# Shaping a nanobody against the toxin RelE

The target was the addiction module toxin RelE from Acidobacteriota: MRVVCPPNFVREALAQEGPVRDGLSKMLRIASDLSFADLLKHQGVHLEKLTGKTDPVTKKPLYSLRATRAARVIALVDGDTLVLLTVVSDHDKAYK

The starting nanobody, numbered sequentially along its chain, was: QVQLQESGGGLVQPGGSLRLSCAASGRTSSDDAMSWFRQAPGKEREFVATAFGGGAGTFYADSVQGRFTVSRDNAKNTVYLQMNSLKPEDTAVYYCAIGDGLFYRSPPLYWGQGTQVTVSS

Folding the sequences together gives this model.
Amino acid sequence: MRVVCPPNFVREALAQEGPVRDGLSKMLRIASDLSFADLLKHQGVHLEKLTGKTDPVTKKPLYSLRATRAARVIALVDGDTLVLLTVVSDHDKAYK
Amino acid sequence: QVQLQESGGGLVQPGGSLRLSCAASGRTSSDDAMSWFRQAPGKEREFVATAFGGGAGTFYADSVQGRFTVSRDNAKNTVYLQMNSLKPEDTAVYYCAIGDGLFYRSPPLYWGQGTQVTVSS
């Protein structure tokens, strides 16, 4: 897919701990090399539509990709374009 | 404290083309996203296109994909919307907006006054 990394996502990714940054780099390489259909089948990246979640501005469905077992990326998908929005960790969920 | 000024709207026949411009002045960053939205009468404002900051790329609404092209000139703090193969359903007021490019987390902070585009035979 064509992967778009906005500057704010890049800053957030670079602020992560080493293992999460390594996971993000691997996820980016895989997503760049595969089609949308092949990404949906990829068990490691686990591209998944978030049921009932949409971006309030664009009204597009939200997706997640796995960077590590504990960290995910929230994204928009349109055709063959993947826009990376934010990094979410299980620690963030644990504090809720 | 950002001012946005749209220009280039007008009346055009179906299948025609227009180019919109939006100049930003004040405190801006090349990392900010510059986006186009539109609002037809009686409808909610809808997303059209964005040029992400830092040369990260572009993103389009399904309804305009392949017909519209967004671009920017960072030296002039200006975003453009090239509209080709225009249809009557493209008739709307077009708004320029500027924000950090992460709509999920931060909606656009500043909006222009809008420019009217009318597609009619």

Nothing here was measured at the bench: all structures and effects on binding are computed predictions.

## CDR2 and CDR3 against the strands

Round 1 combined F52M, F59H and D100N. In the binder's CDR2, Phe52 rested on RelE's Val4, Pro6 and Val83, and Phe59 on its Lys60, Leu76, Asp78 and Val83. In CDR3, Asp100 made a backbone hydrogen bond to target Asn8. The result was a large loss in predicted affinity, with no reliable pose. Stripping two phenyl rings from a mostly greasy surface was a plausible cause.

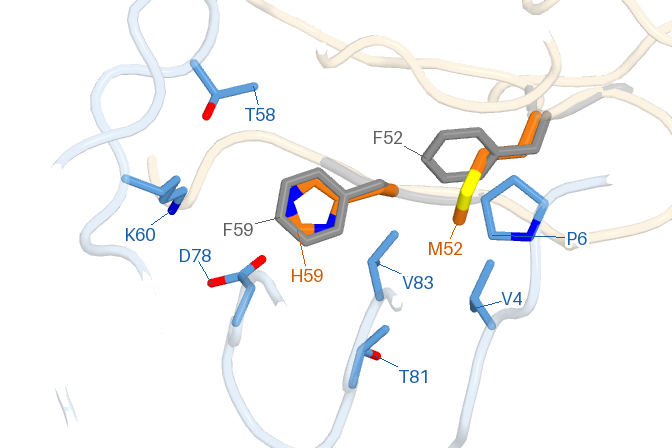
F59H and F52M laid onto the earlier pose, with old side chains gray, new ones orange and target residues, including Val4, Pro6, Lys60 and Val83, blue. Each close-up shows one of several predicted models, with close polar atoms joined by dashes; only those that persist from model to model count as bonds in the text.

Round 2 tried T28I, G57A and L102G. Thr28 in CDR1 had no stable contact, Gly57 grazed target Arg2, and Leu102 lay against target Pro6, Asn8 and Leu85. Carrying these mutations, the binder improved in predicted binding and became the current lead. Ile28 still had no partner, Ala57 settled on target Thr81, and Gly102 only brushed Leu85. Nearby, binder Thr58 gained a backbone hydrogen bond to RelE's Asp78, while Phe52 and Phe59 reached its Leu76 and Val77, respectively. A better seated CDR2 may have outweighed the losses, including binder Asp31's salt bridge to target Arg11.

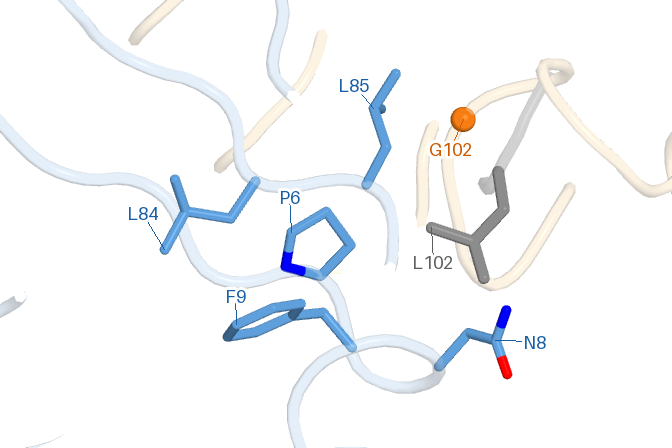
L102G beside target Pro6, Asn8 and Leu85.

Round 3 made G101Y alone, at a CDR3 glycine that skimmed target Pro6 and Asn8. Against the current lead, the variant was predicted to bind more weakly. The tyrosine hardly reached target Leu85, and binder Asp100 lost its backbone bond to Asn8. Glycine probably allowed the loop shape that this bond required.

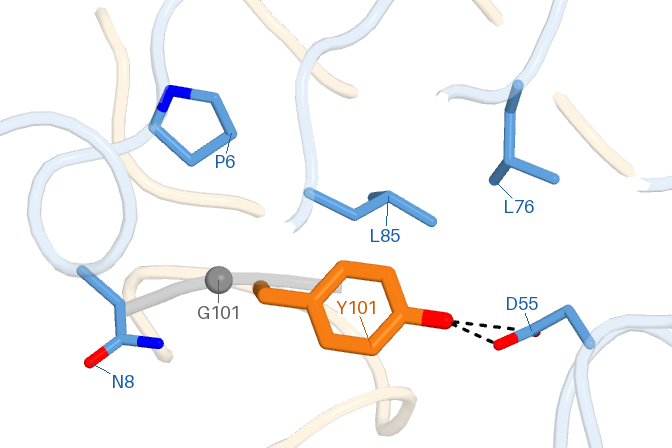
G101Y near target Pro6, Asn8 and Leu85.

Round 4 brought D31P, F52W and A56V. Asp31 had leaned on target Pro7, Phe52 on target Leu76 and Val83, and Ala56 on target Arg2. For predicted binding, the set was strongly detrimental. No trustworthy pose emerged, so crowding by tryptophan and backbone strain from proline remained guesses.

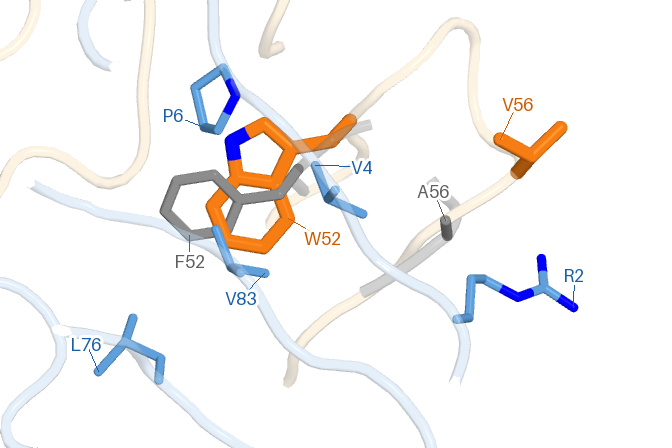
F52W and A56V with target Arg2, Leu76 and Val83.

## The aromatic contacts and their neighbors

Round 5 tested Y104W in CDR3, where the tyrosine touched RelE's Leu62, Leu85 and Thr86 and made a backbone hydrogen bond to its Asp55. Predicted affinity came out about level, and the lead stayed. Tryptophan kept the bond and traded Leu85 for target Pro56, apparently an even exchange.

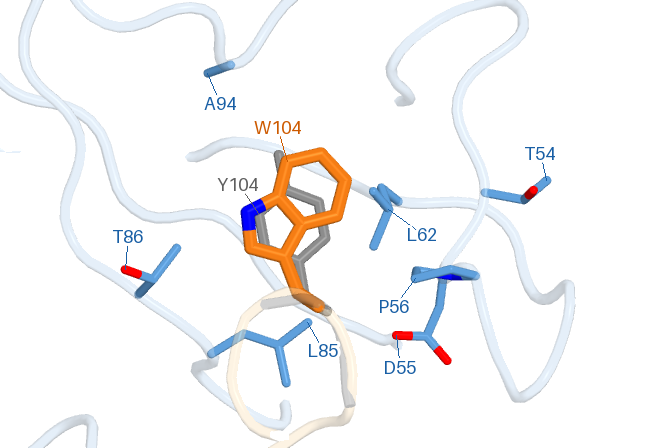
Y104W among target Asp55, Pro56, Leu62, Leu85 and Thr86.

Round 6 shrank three side chains with F52A, A57G and F103L. The originals had covered target Leu76 and Val83, Thr81, and Val57, respectively. With these changes, modelled binding was severely impaired. No convincing pose formed, perhaps because too much nonpolar surface vanished at once.

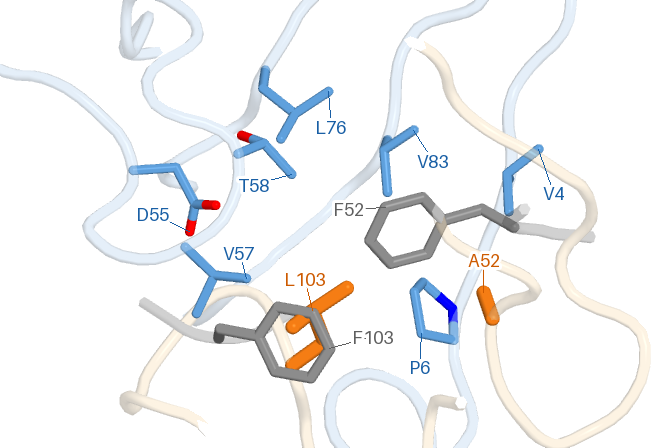
F103L and F52A facing target Val57, Leu76 and Val83.

Round 7 introduced F52Y, T58S and F59L. Both phenylalanines had touched target Leu76 and Val83, and Thr58 had bonded to target Asp78. Variant and lead were predicted to bind about equally, so the lead was kept. Tyr52 met target Val4 and Val83, Leu59 retained only Asp78, and Ser58 lost the bond. A new backbone hydrogen bond from binder Tyr60 to Asp78 may have compensated.

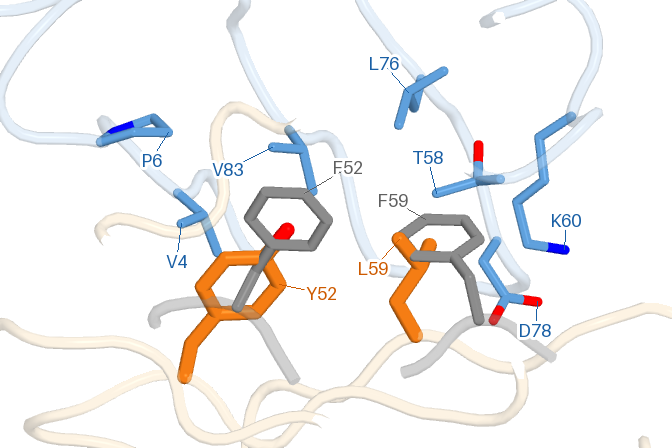
F59L and F52Y with target Val4, Leu76, Asp78 and Val83.

Round 8 grouped A56Y, T58Q and R105K. Ala56 had touched target Arg2, Thr58 had bonded to target Asp78, and Arg105 had grazed target Thr86. The combination was detrimental to predicted binding. Tyr56 and Gln58 preserved those contacts, Lys105 brushed target Ala94, and binder Tyr104 gained target Tyr95. The contacts did not explain the decline.

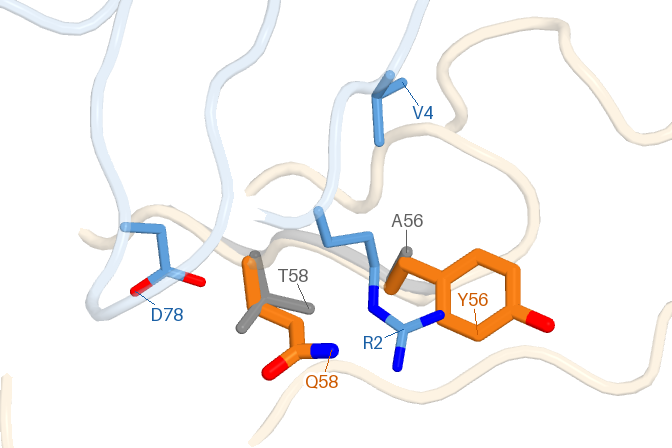
A56Y and T58Q near target Arg2, Val4 and Asp78.

Round 9 altered CDR3 with G101L, Y104F and R105K. Gly101 had skimmed target Pro6 and Asn8, Tyr104 had covered target Leu62, Leu85 and Thr86, and Arg105 had just reached Thr86. Predicted affinity fell sharply, leaving no dependable pose. A side chain at position 101 was again suspect, though the other mutations could have contributed.

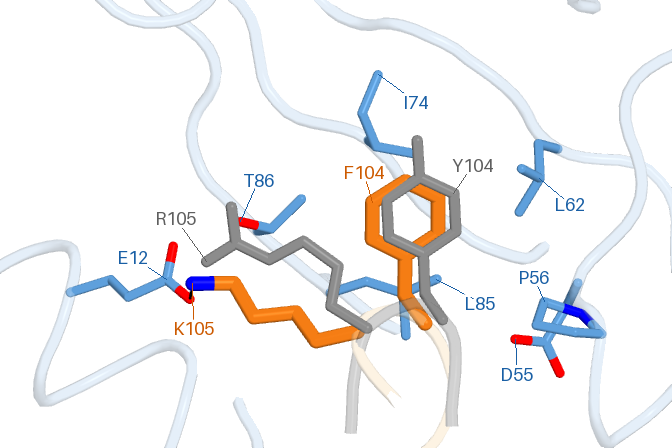
Y104F and R105K beside target Asp55, Leu62, Leu85 and Thr86.

## Around the helix and the adjoining strands

Round 10 applied G53W, D100F and R105K. Gly53 and Arg105 lightly touched target Val4 and Thr86, while Asp100 held RelE's helix through a backbone bond to Asn8 and a salt bridge to Arg11. So mutated, the binder was greatly impaired in computed binding and could not be placed with confidence. Phenylalanine cannot pair with arginine's charge as aspartate does, and tryptophan may not have fitted at position 53.

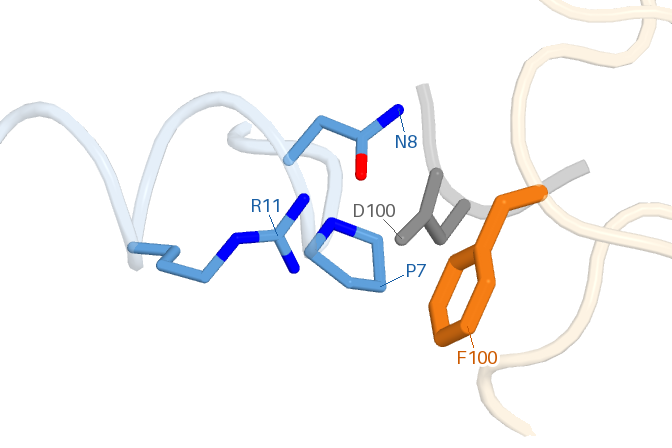
D100F by target Pro7, Asn8 and Arg11.

Round 11 made only D32Y, at a CDR1 aspartate that scarcely reached target Pro7. The variant was predicted to bind more tightly than the current lead and replaced it. Tyr32 now lay against Pro7, probably because an aromatic face suits proline's ring better than a carboxylate does.

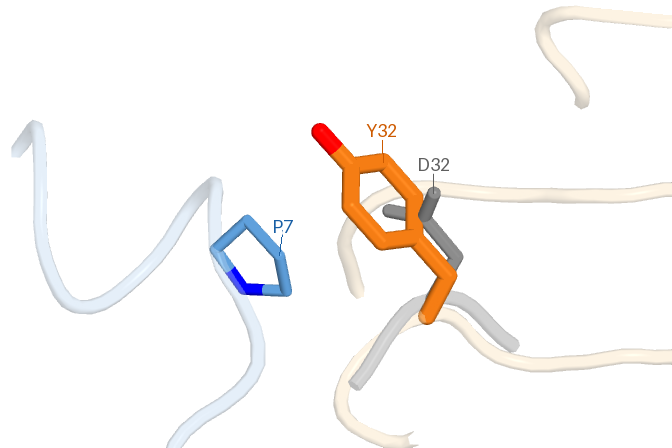
D32Y next to target Pro7.

Round 12 tried G53Q, F59R and G102R. Gly53 had brushed target Arg2 and Val4, Gly102 had brushed target Leu85, and Phe59 had spanned target Lys60, Leu76, Val77, Asp78 and Val83. The predicted effect was severely detrimental, with no credible pose. Arginine at 59 may have been a poor match for a greasy patch bordered by lysine, and both glycine sites took on bulk.

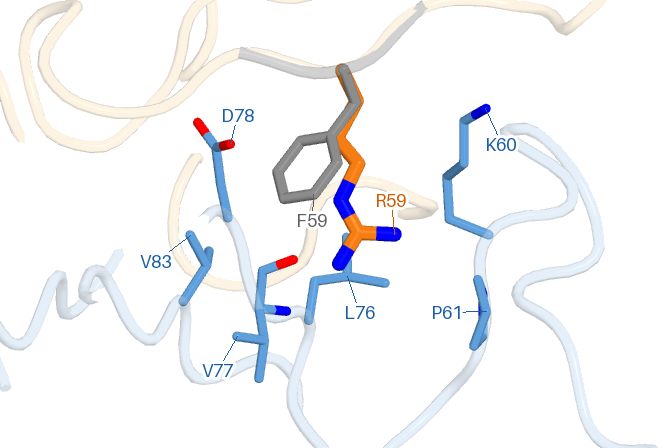
F59R laid onto the earlier pose among target Lys60, Leu76, Asp78 and Val83.

Round 13 tested S106R, at a CDR3 serine hydrogen-bonded to target Asn8. Predicted affinity was roughly unchanged, and serine stayed. Arginine kept the bond and added packing on Asn8, but repulsion from target Arg11 may have cancelled any benefit.

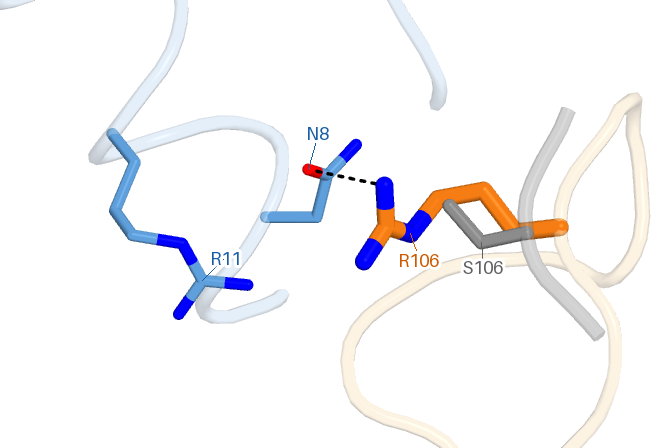
S106R with target Asn8 and Arg11.

## The strand face and the target's Val57 loop

Round 14 combined F52W, A56L and S106R. Phe52 had rested on target Leu76 and Val83, Ala56 had touched target Arg2 and made a backbone bond to Thr81, and Ser106 had bonded to target Asn8. Relative to the lead, this binder was heavily impaired in predicted binding. Trp52 left Leu76 for target Pro6, Leu56 gained target Val4 but lost the Thr81 bond, and Arg106 sat near target Arg11 without its hydrogen bond. The larger ring may have displaced CDR2.

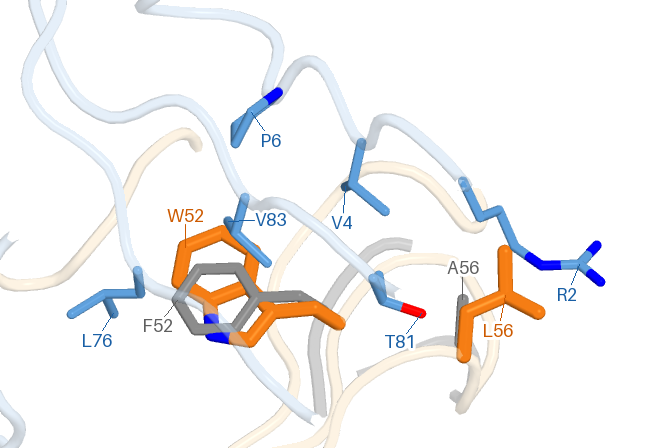
F52W and A56L against target Val4, Pro6, Leu76, Thr81 and Val83.

Round 15 joined A56L with F103W and P108F. Ala56 had contacted target Arg2 and Thr81, Phe103 had leaned on target Val57, and Pro108 had no lasting partner. The variant bound more tightly in the prediction and became the current lead. Leu56 reached target Val4 and kept the Thr81 bond, suggesting that leucine alone had not caused the previous loss. Trp103 and Phe108 both met Val57, Trp103 hydrogen-bonded to target Asp55, and binder Phe52 added target Pro6 and Leu85. Broader nonpolar burial likely helped, though no single mutation could be credited.

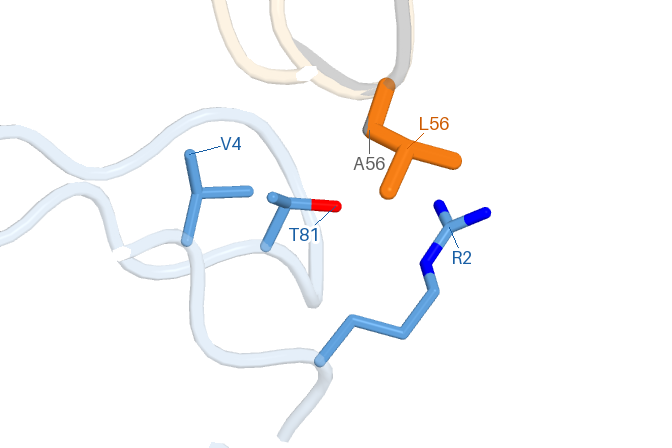
A56L beside target Arg2, Val4 and Thr81.

Round 16 introduced G53W, A57K and Y104N. Gly53 had grazed target Val4, Ala57 had nestled against target Asp78 and Thr81, and Tyr104 had covered target Pro56, Leu85 and Thr86. A large loss in predicted affinity followed, with no reliable pose. Crowding in CDR2 and the missing CDR3 ring were both plausible causes.

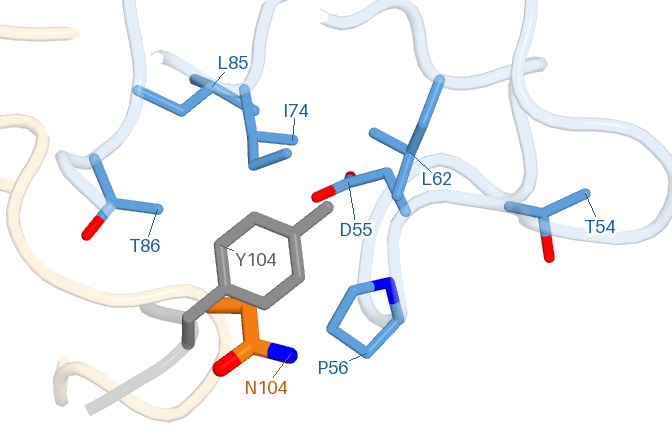
Y104N laid onto the earlier pose near target Pro56, Leu85 and Thr86.

## The whole interface

The best design came from round 15 and was predicted to bind far better than the start. It carried T28I, D32Y, A56L, G57A, L102G, F103W and P108F: QVQLQESGGGLVQPGGSLRLSCAASGRISSDYAMSWFRQAPGKEREFVATAFGGGLATFYADSVQGRFTVSRDNAKNTVYLQMNSLKPEDTAVYYCAIGDGGWYRSPFLYWGQGTQVTVSS

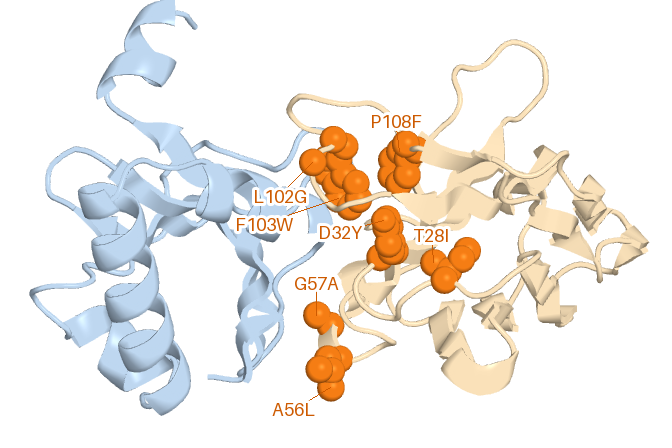
The final complex, with the target pale blue, the binder pale orange and side chains that differ from the start as orange spheres.

The predictions favored a binder that covered RelE's nonpolar strand face with Phe52, Phe59 and Leu56, kept alanine at 57, and made backbone hydrogen bonds from CDR2 to target Asp78 and Thr81. They also favored aromatic rings around that core: Tyr32 on target Pro7, tyrosine or tryptophan at 104 near target Thr86, and Trp103 and Phe108 joining framework Phe37 and Phe47 around target Val57. Opposite charges completed the modelled interface, with binder Asp62, Asp100 and Arg105 paired to target Lys60, Arg11 and Glu12.

The clearest thing to avoid was bulk at binder Gly101. Other warnings came only from combined mutations: large residues at 53, tryptophan or a nonaromatic residue at 52, histidine or arginine at 59, and losing the acid at 100 or the rings at 103 and 104.